Fitting an antibody to a Hymenobacter sorting domain

An arginine stands out from a strand near the end of the target, offering a binder both a positive charge to pair with and a long side chain to lean against. The target is a T9SS type A sorting domain-containing protein from Hymenobacter cellulosilyticus, possibly just one domain of it, and the binder is an antibody Fv. Every structure and binding outcome described here is computed, not measured.

The target sequence: MGRFTLHLADAAPRTGLRLSLLDATGRTVYAQALAPTSTQVPVVVGPQPAGLYLLRLEGPNGFLATQRLVLQ

The starting antibody: VH: EVQLVESGGGLVQPGGSLRLSCVASGFTFSSYAMNWVRQAPGKGLEWLSYIRSSGSTIYYADSVKGRFTISRDNAKNSMYLQMNSLRAEDTAVYYCVRGPADGGVVEIGDGSLSWGQGTLVTVSS VL: DIVMTQSPLSLPVTPGEPASISCRSSQSLQMFGENLLDWYLQKPGQSPQLLIYLASRRASGVPDRFSGSGSGTDFTLKISRVEAEDVGVYYCMQDIKHLTFGQGTRLEIK

Here is the predicted structure of the unmutated complex.
Amino acid sequence: MGRFTLHLADAAPRTGLRLSLLDATGRTVYAQALAPTSTQVPVVVGPQPAGLYLLRLEGPNGFLATQRLVLQ
Amino acid sequence: EVQLVESGGGLVQPGGSLRLSCVASGFTFSSYAMNWVRQAPGKGLEWLSYIRSSGSTIYYADSVKGRFTISRDNAKNSMYLQMNSLRAEDTAVYYCVRGPADGGVVEIGDGSLSWGQGTLVTVSS
Amino acid sequence: DIVMTQSPLSLPVTPGEPASISCRSSQSLQMFGENLLDWYLQKPGQSPQLLIYLASRRASGVPDRFSGSGSGTDFTLKISRVEAEDVGVYYCMQDIKHLTFGQGTRLEIK
């Protein structure tokens, strides 16, 4: 079911966040605006083919965080 | 904060064996693949082995295949490297290095690897 | 395996002068619409520390005299004005497949 918990650094922005999931070709297969109230953010990306993805978190002032994610 | 601490290094004779340990803290160890990387004195970084978060998928560099065995115990937040048939060229600092997430709790940062401080293995007569 | 080739392997530089390090990969590092090439600096006695990720983005706390460029298989790290604190070994790295590193470029003050 494409579910995980996103753990944010304490210093990460809490507003203006956009989370996206990109497949190997660079296509955005999931996107969500986030306004988290804690460092632990439940995420459901829905059904996706198994494989390697890039999780991308963008925010204000050029904030960018990424993580490679294997979905099964 | 993410911490990786290697141990088990030391002096050993050629043909001998050592078991290295890496203890993880500050993240959900069971959500991540892990790597071993080594660096011979004055030399570059050499990837050695990879183990998936579940332990189900393992890869080795050709230089250590058949001699080294990677394993993990997620209940102990630990990864291991069993090194057999050691040679002088295995002399190096050995690092554990966090790999990609594959479920559970995913840390998100600038994409950097997390490295331990290393443990020295010296193979000498 | 993806082979990473750096040049030069030794780079003596006078402080205040620019420096340039090249990295070439045996396969394209483009994936997810990004170039998955990182640059690390290993200062003497330390573990490697990230300088540049996604080929061109500076890691947090990295001075803007460091810049990365390139795409596909050819990448460059530039230091516009070398300072004494920049001494160490620079590695390009990819993690599309299992980790592989360039041979390292040792930057020294002459």

Heavy-chain residues carry the prefix H:, light-chain residues L:, and target residues none. Numbering runs sequentially along each chain and follows no antibody scheme.

That arginine is Arg68, and it begins in a salt bridge with L:Asp95. The heavy chain's third binding loop, CDR-H3, makes backbone hydrogen bonds to Thr5 and His7 in one target strand and to Thr66, Arg68 and Val70 in another. The light chain's CDR-L1 meets a patch around Ala24 and Tyr53. Each design is compared with the reference, the best design so far, which is initially the starting antibody.

The first design puts threonine in place of L:Phe32 in CDR-L1, and predicted binding is unchanged. The smaller side chain loses the ring's contact with Leu22 and Ala24, but still meets Asp23, Leu52, Tyr53 and Leu54, and the backbone bond to Ala24 survives. An aromatic ring seems dispensable here, though the swap is not kept.

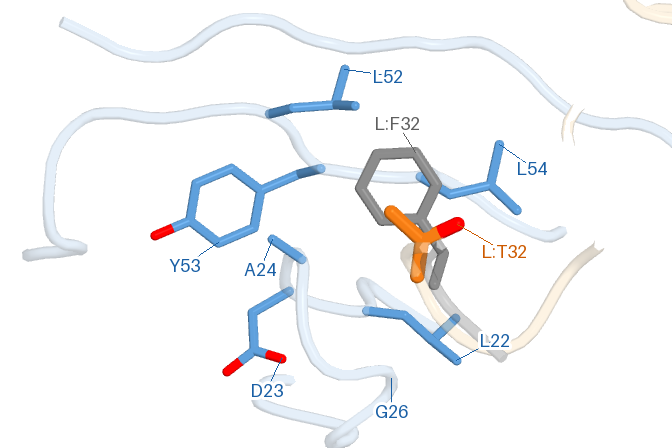
Threonine (orange) in place of L:Phe32 (gray), with target residues in blue, including Asp23, Ala24 and Tyr53. Throughout, dashed lines are the polar contacts of just the one model drawn; the text follows the consensus of the predictions, so the two can differ.

Glycine in place of L:Leu54 in CDR-L2 also has a neutral predicted effect. The leucine only grazes Leu64 and Thr66, and glycine makes no lasting contact, so there is probably little to lose. The reference stays.

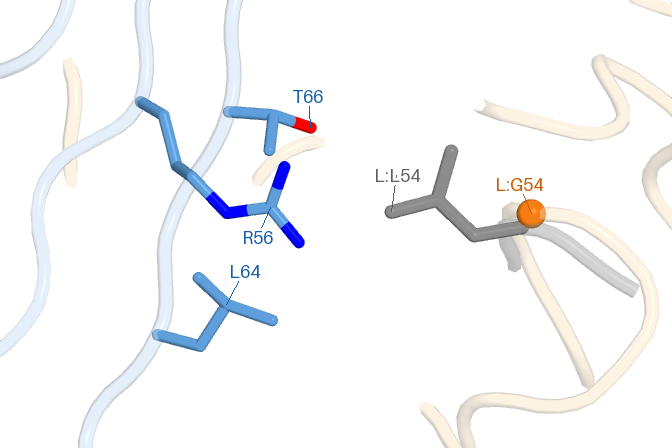
Glycine in place of L:Leu54, near Arg56, Leu64 and Thr66.

With tyrosine in place of H:Gly109 in CDR-H3 and asparagine in place of L:Asp95 in CDR-L3, predicted binding again holds level. Tyrosine gives up the backbone bond to Thr66 and touches Ala9, while asparagine trades the salt bridge to Arg68 for a neutral hydrogen bond. The pair is tolerated but not adopted.

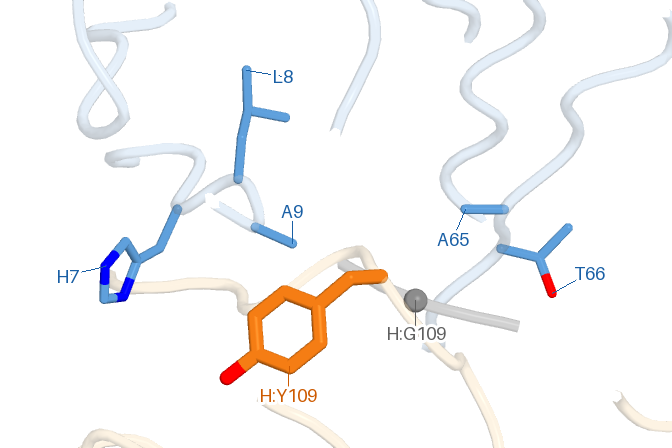
Tyrosine in place of H:Gly109, with Ala9, Ala65 and Thr66.

Aspartate in place of H:Tyr32 in CDR-H1 reduces predicted binding. The tyrosine merely brushes Gln67 and aspartate has no stable contact, but H:Ala101 also loses its backbone bond to Arg68. The ring may help hold CDR-H3 in position, and it stays.

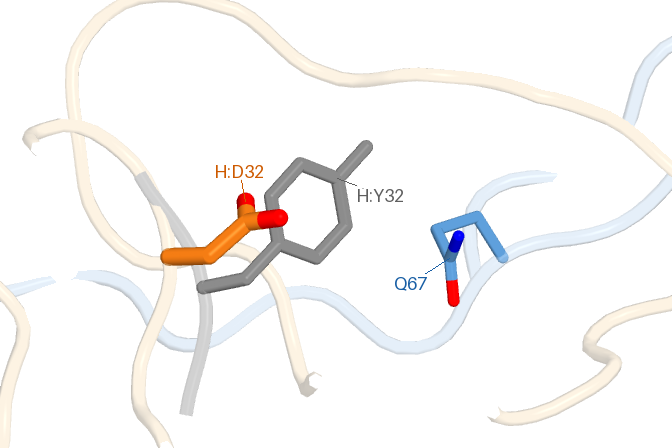
Aspartate in place of H:Tyr32, near Gln67.

Next come aspartate in place of H:Glu107 in CDR-H3 and tryptophan in place of L:Asp95. The predicted effect is positive, and this design becomes the reference. The shorter acid keeps the hydrogen bonds to His7 and Gln67. Tryptophan gives up the salt bridge and hydrogen bonding to Arg68 but rests against it. Broad aromatic rings often suit arginine, which could explain the gain, though neither swap is tested alone.

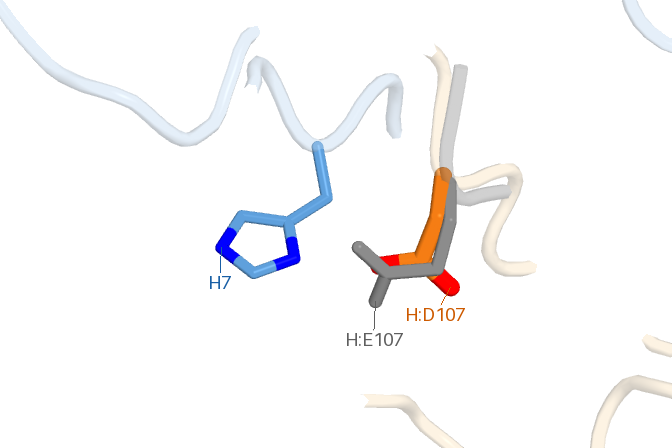
Aspartate in place of H:Glu107, beside His7.

Methionine in place of H:Tyr32, together with glutamine in place of H:Asp107, sharply reduces predicted binding. Methionine skims Gln67 as tyrosine does, but glutamine lacks the hydrogen bond to His7. Backbone bonds also disappear, from H:Ala101 to Arg68 and Val70 and from H:Ile108 to Ala9. Losing either the ring or the acid could be unsettling the loop.

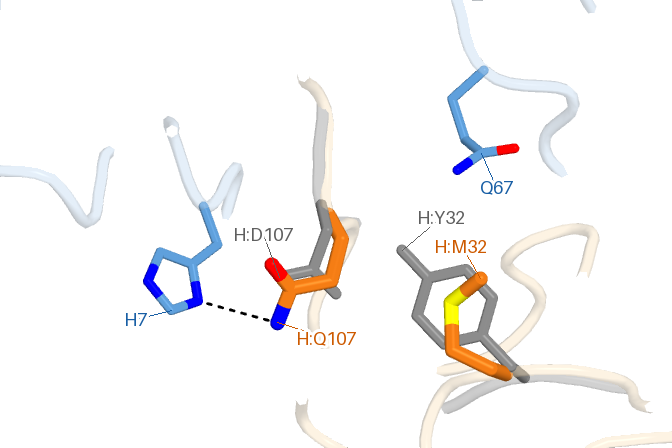
Glutamine in place of H:Asp107 and methionine in place of H:Tyr32, with His7 and Gln67.

For serine in place of H:Pro100 and alanine in place of H:Val105, both in CDR-H3, the predicted effect is strongly negative. Serine still lies against Arg68, and alanine, like valine, sits at the fringe of Thr5 and His7. Only the backbone bond from H:Ile108 to Ala9 goes, so contacts explain little. Proline and valine both restrict a backbone, and the loop may need that stiffness.

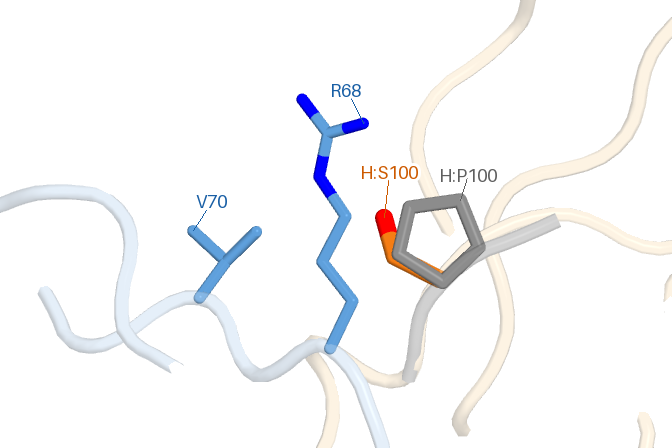
Serine in place of H:Pro100, with Arg68 and Val70.

Predicted binding falls with arginine in place of H:Gly104 and valine in place of H:Ile108, also in CDR-H3. Arginine keeps the backbone bond to Thr5 and adds nothing. Isoleucine reaches Leu6, Leu8, Leu55, Leu57, Ala65 and Thr66, whereas valine reaches only Leu6 and Leu57. An underfilled hydrophobic pocket is a plausible cause, though the arginine may contribute.

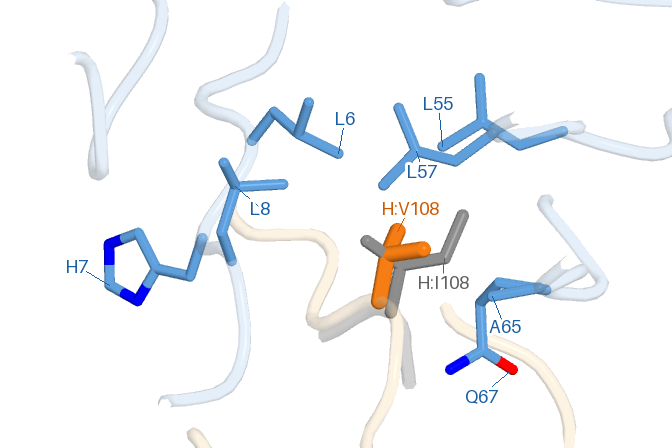
Valine in place of H:Ile108, among Leu6, Leu8, Leu55, Leu57 and Ala65.

Methionine in place of H:Val106 in CDR-H3, with tryptophan in place of L:Glu34 in CDR-L1, has a large negative predicted effect. Methionine extends beyond Phe4 and Gln67 to Leu6, Leu55 and Leu69, while H:Ile108 loses Leu55 and its bond to Ala9. Tryptophan lies against Leu54 and Arg56, but the glutamate's salt bridge to Arg56 is gone. The added surface apparently fails to repay the lost charge pair, possible crowding, or both.

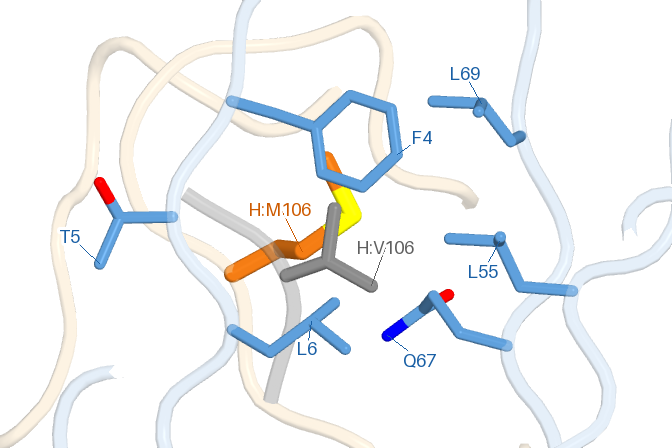
Methionine in place of H:Val106, with Phe4, Leu6, Leu55, Gln67 and Leu69.

Aspartate in place of L:Leu36 in CDR-L1 improves predicted binding and is carried into the new reference. Leucine has no persistent contact with the target, whereas aspartate forms a salt bridge with Arg68. The arginine now has both an acid and a tryptophan beside it, the likely source of the gain. Elsewhere, H:Gly109 regains its backbone bond to Thr66, while H:Ile108 releases Ala9 and L:Phe32 releases Leu22.

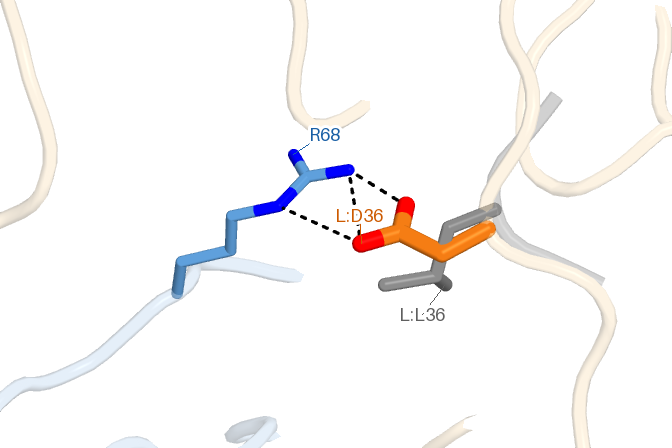
Aspartate in place of L:Leu36, beside Arg68.

With alanine in place of H:Gly109, predicted binding is reduced. The backbone bond to Thr66 remains and H:Ile108 even gains contact with Leu8, so the contacts offer no explanation. Nor is it simply a matter of size, since tyrosine is tolerated here in an earlier design with different surroundings.

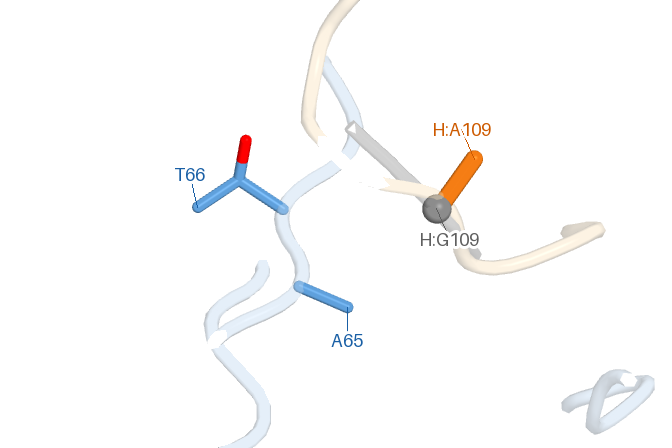
Alanine in place of H:Gly109, with Ala65 and Thr66.

Valine in place of H:Ala101 in CDR-H3 and isoleucine in place of L:Phe32 bring a steep drop in predicted binding. Valine keeps its backbone bonds and adds contact with Gln67 and Leu69. Isoleucine, however, leaves the patch around Tyr53, loses the Ala24 backbone bond and only grazes Gly26. L:Met31 lets go of Ala24 too. CDR-L1 appears displaced, although either swap could be responsible.

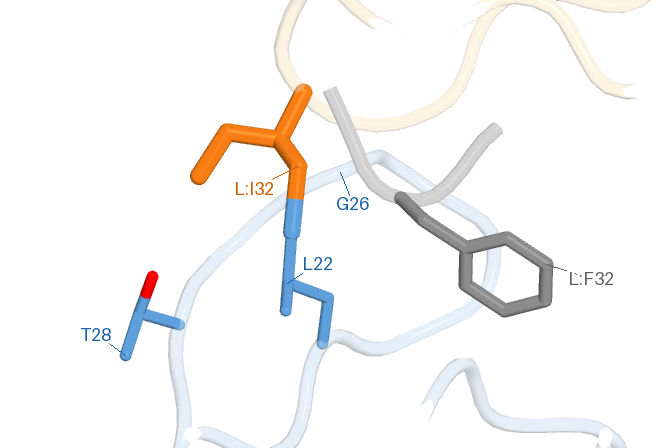
Isoleucine in place of L:Phe32, with the old binder laid onto the new pose, near Leu22, Gly26 and Thr28.

The predicted effect of glycine in place of H:Pro100 and leucine in place of H:Val105 is strongly negative. Leucine makes fuller contact with Thr5, His7 and Gln40, but glycine loses the proline's snug fit against Arg68 and Val70. As with the serine and alanine pair, a loss of loop stiffness would fit, without showing which position matters more.

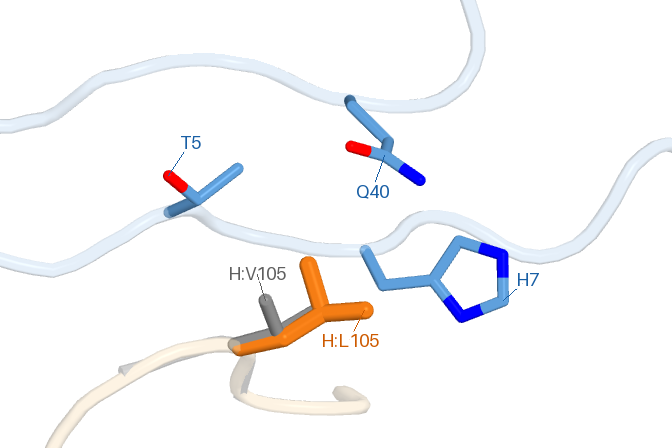
Leucine in place of H:Val105, with Thr5, His7 and Gln40.

Phenylalanine in place of H:Gly111 in CDR-H3, plus asparagine in place of L:Phe32, leaves predicted binding much reduced. Asparagine stays on the patch and hydrogen bonds to the backbone of Leu22, Asp23 and Leu52. The new phenylalanine touches Ala65, where glycine only skirts Thr66 and Arg68, and H:Gly109 loses its bond to Thr66. Bulk may be pushing the loop off that strand, though burying a polar asparagine could also carry a cost.

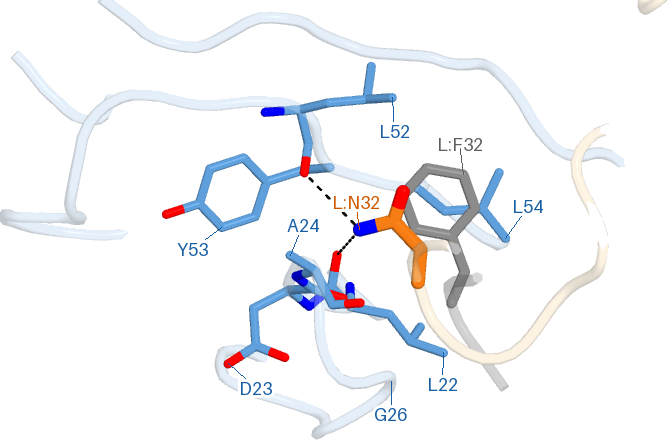
Asparagine in place of L:Phe32, with Leu22, Asp23, Leu52 and Tyr53.

Arginine in place of H:Gly111, on its own, has a negative predicted effect. It finds no lasting partner, and the bond from H:Gly109 to Thr66 again disappears, as does the contact between H:Arg52 and Gln72. New contacts at H:Val106 and H:Ile108 do not compensate. The loop may depend on glycine's small size or flexibility here.

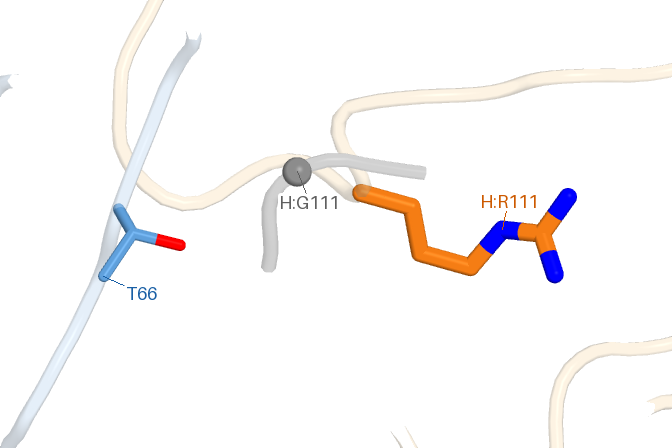
Arginine in place of H:Gly111, near Thr66.

Phenylalanine in place of H:Ile108 and leucine in place of H:Gly111 reduce predicted binding. The ring retains the isoleucine's contacts and adds Gln67, while leucine hardly reaches the target. H:Val106 loses Phe4, and H:Gly109 once more loses Thr66. That bond breaks with every replacement of H:Gly111 tried, so the ring need not be the cause.

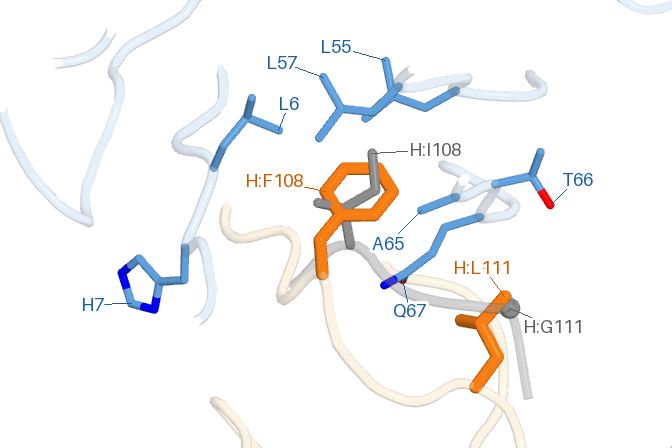
Phenylalanine in place of H:Ile108 and leucine in place of H:Gly111, with Leu6, Leu55, Leu57, Thr66 and Gln67.

With isoleucine in place of H:Val106 and leucine in place of L:Asp36, predicted binding is greatly reduced. Restoring leucine removes the salt bridge to Arg68, probably a substantial part of the loss. Isoleucine makes the same contacts as valine, but neighbouring H:Ile108 loses Leu6, which may again reflect crowding.

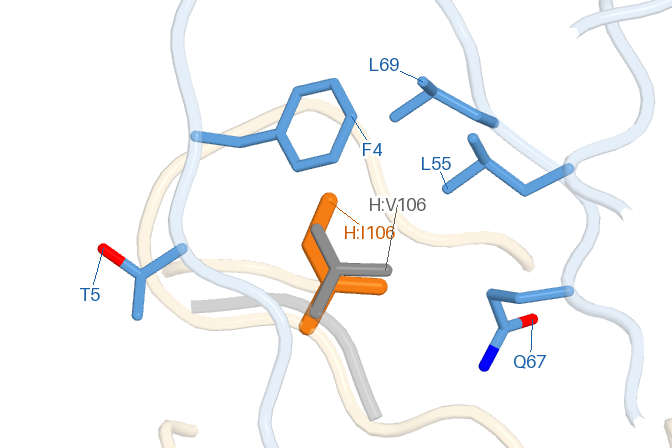
Isoleucine in place of H:Val106, with Phe4, Thr5 and Gln67.

Histidine in place of H:Arg52 in CDR-H2 and serine in place of H:Asp102 in CDR-H3 improve predicted binding, and both are kept. Histidine rests against Gln72 as arginine does, while serine only brushes Leu69 and Val70, having less contact with Val70 than aspartate. The contacts do not account for the gain. Removing charges that form no salt bridge with the target might make this edge cheaper to bury.

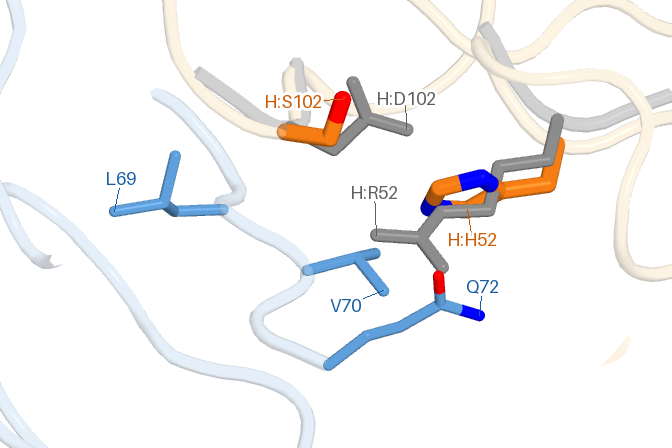
Histidine in place of H:Arg52 and serine in place of H:Asp102, with Leu69, Val70 and Gln72.

This last design is the best overall, with a confidently modelled interface and predicted binding far better than at the start. It carries H:His52, H:Ser102, H:Asp107, L:Asp36 and L:Trp95.

The final antibody: VH: EVQLVESGGGLVQPGGSLRLSCVASGFTFSSYAMNWVRQAPGKGLEWLSYIHSSGSTIYYADSVKGRFTISRDNAKNSMYLQMNSLRAEDTAVYYCVRGPASGGVVDIGDGSLSWGQGTLVTVSS VL: DIVMTQSPLSLPVTPGEPASISCRSSQSLQMFGENDLDWYLQKPGQSPQLLIYLASRRASGVPDRFSGSGSGTDFTLKISRVEAEDVGVYYCMQWIKHLTFGQGTRLEIK

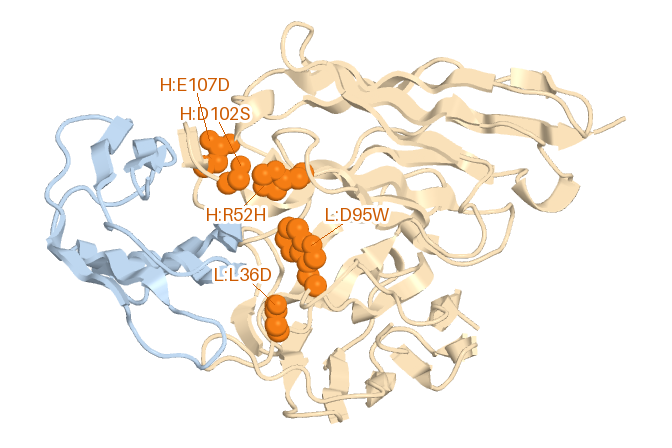
The final complex, with the target pale blue, the binder pale orange and the side chains that differ from the start as orange spheres.

For this target, the predictions favor an acid at L:36 to pair with Arg68, the only gain traced to a single swap, along with tryptophan at L:95 and proline at H:100 against the same arginine. They favor a CDR-H3 that bonds backbone to backbone with both strands through H:Ala101, H:Gly104, H:Val106, H:Ile108 and H:Gly109. The best designs fill the leucine-lined pocket with isoleucine at H:108, keep a compact valine at H:106, and offer acids to His7 from H:107 and to Arg56 from L:34. At L:32, phenylalanine or threonine can hold the Ala24 patch, and the edge near Val70 and Gln72 suits histidine at H:52 combined with serine at H:102.

The predictions disfavor aspartate at H:32, alanine at H:109 and arginine at H:111. On the less certain evidence of paired swaps, they also argue against other bulky residues at H:111 and against replacing H:Pro100 and H:Val105 together. Extra contacts are a poor guide, since several designs gain them while losing a salt bridge or backbone bond, and their predicted binding falls.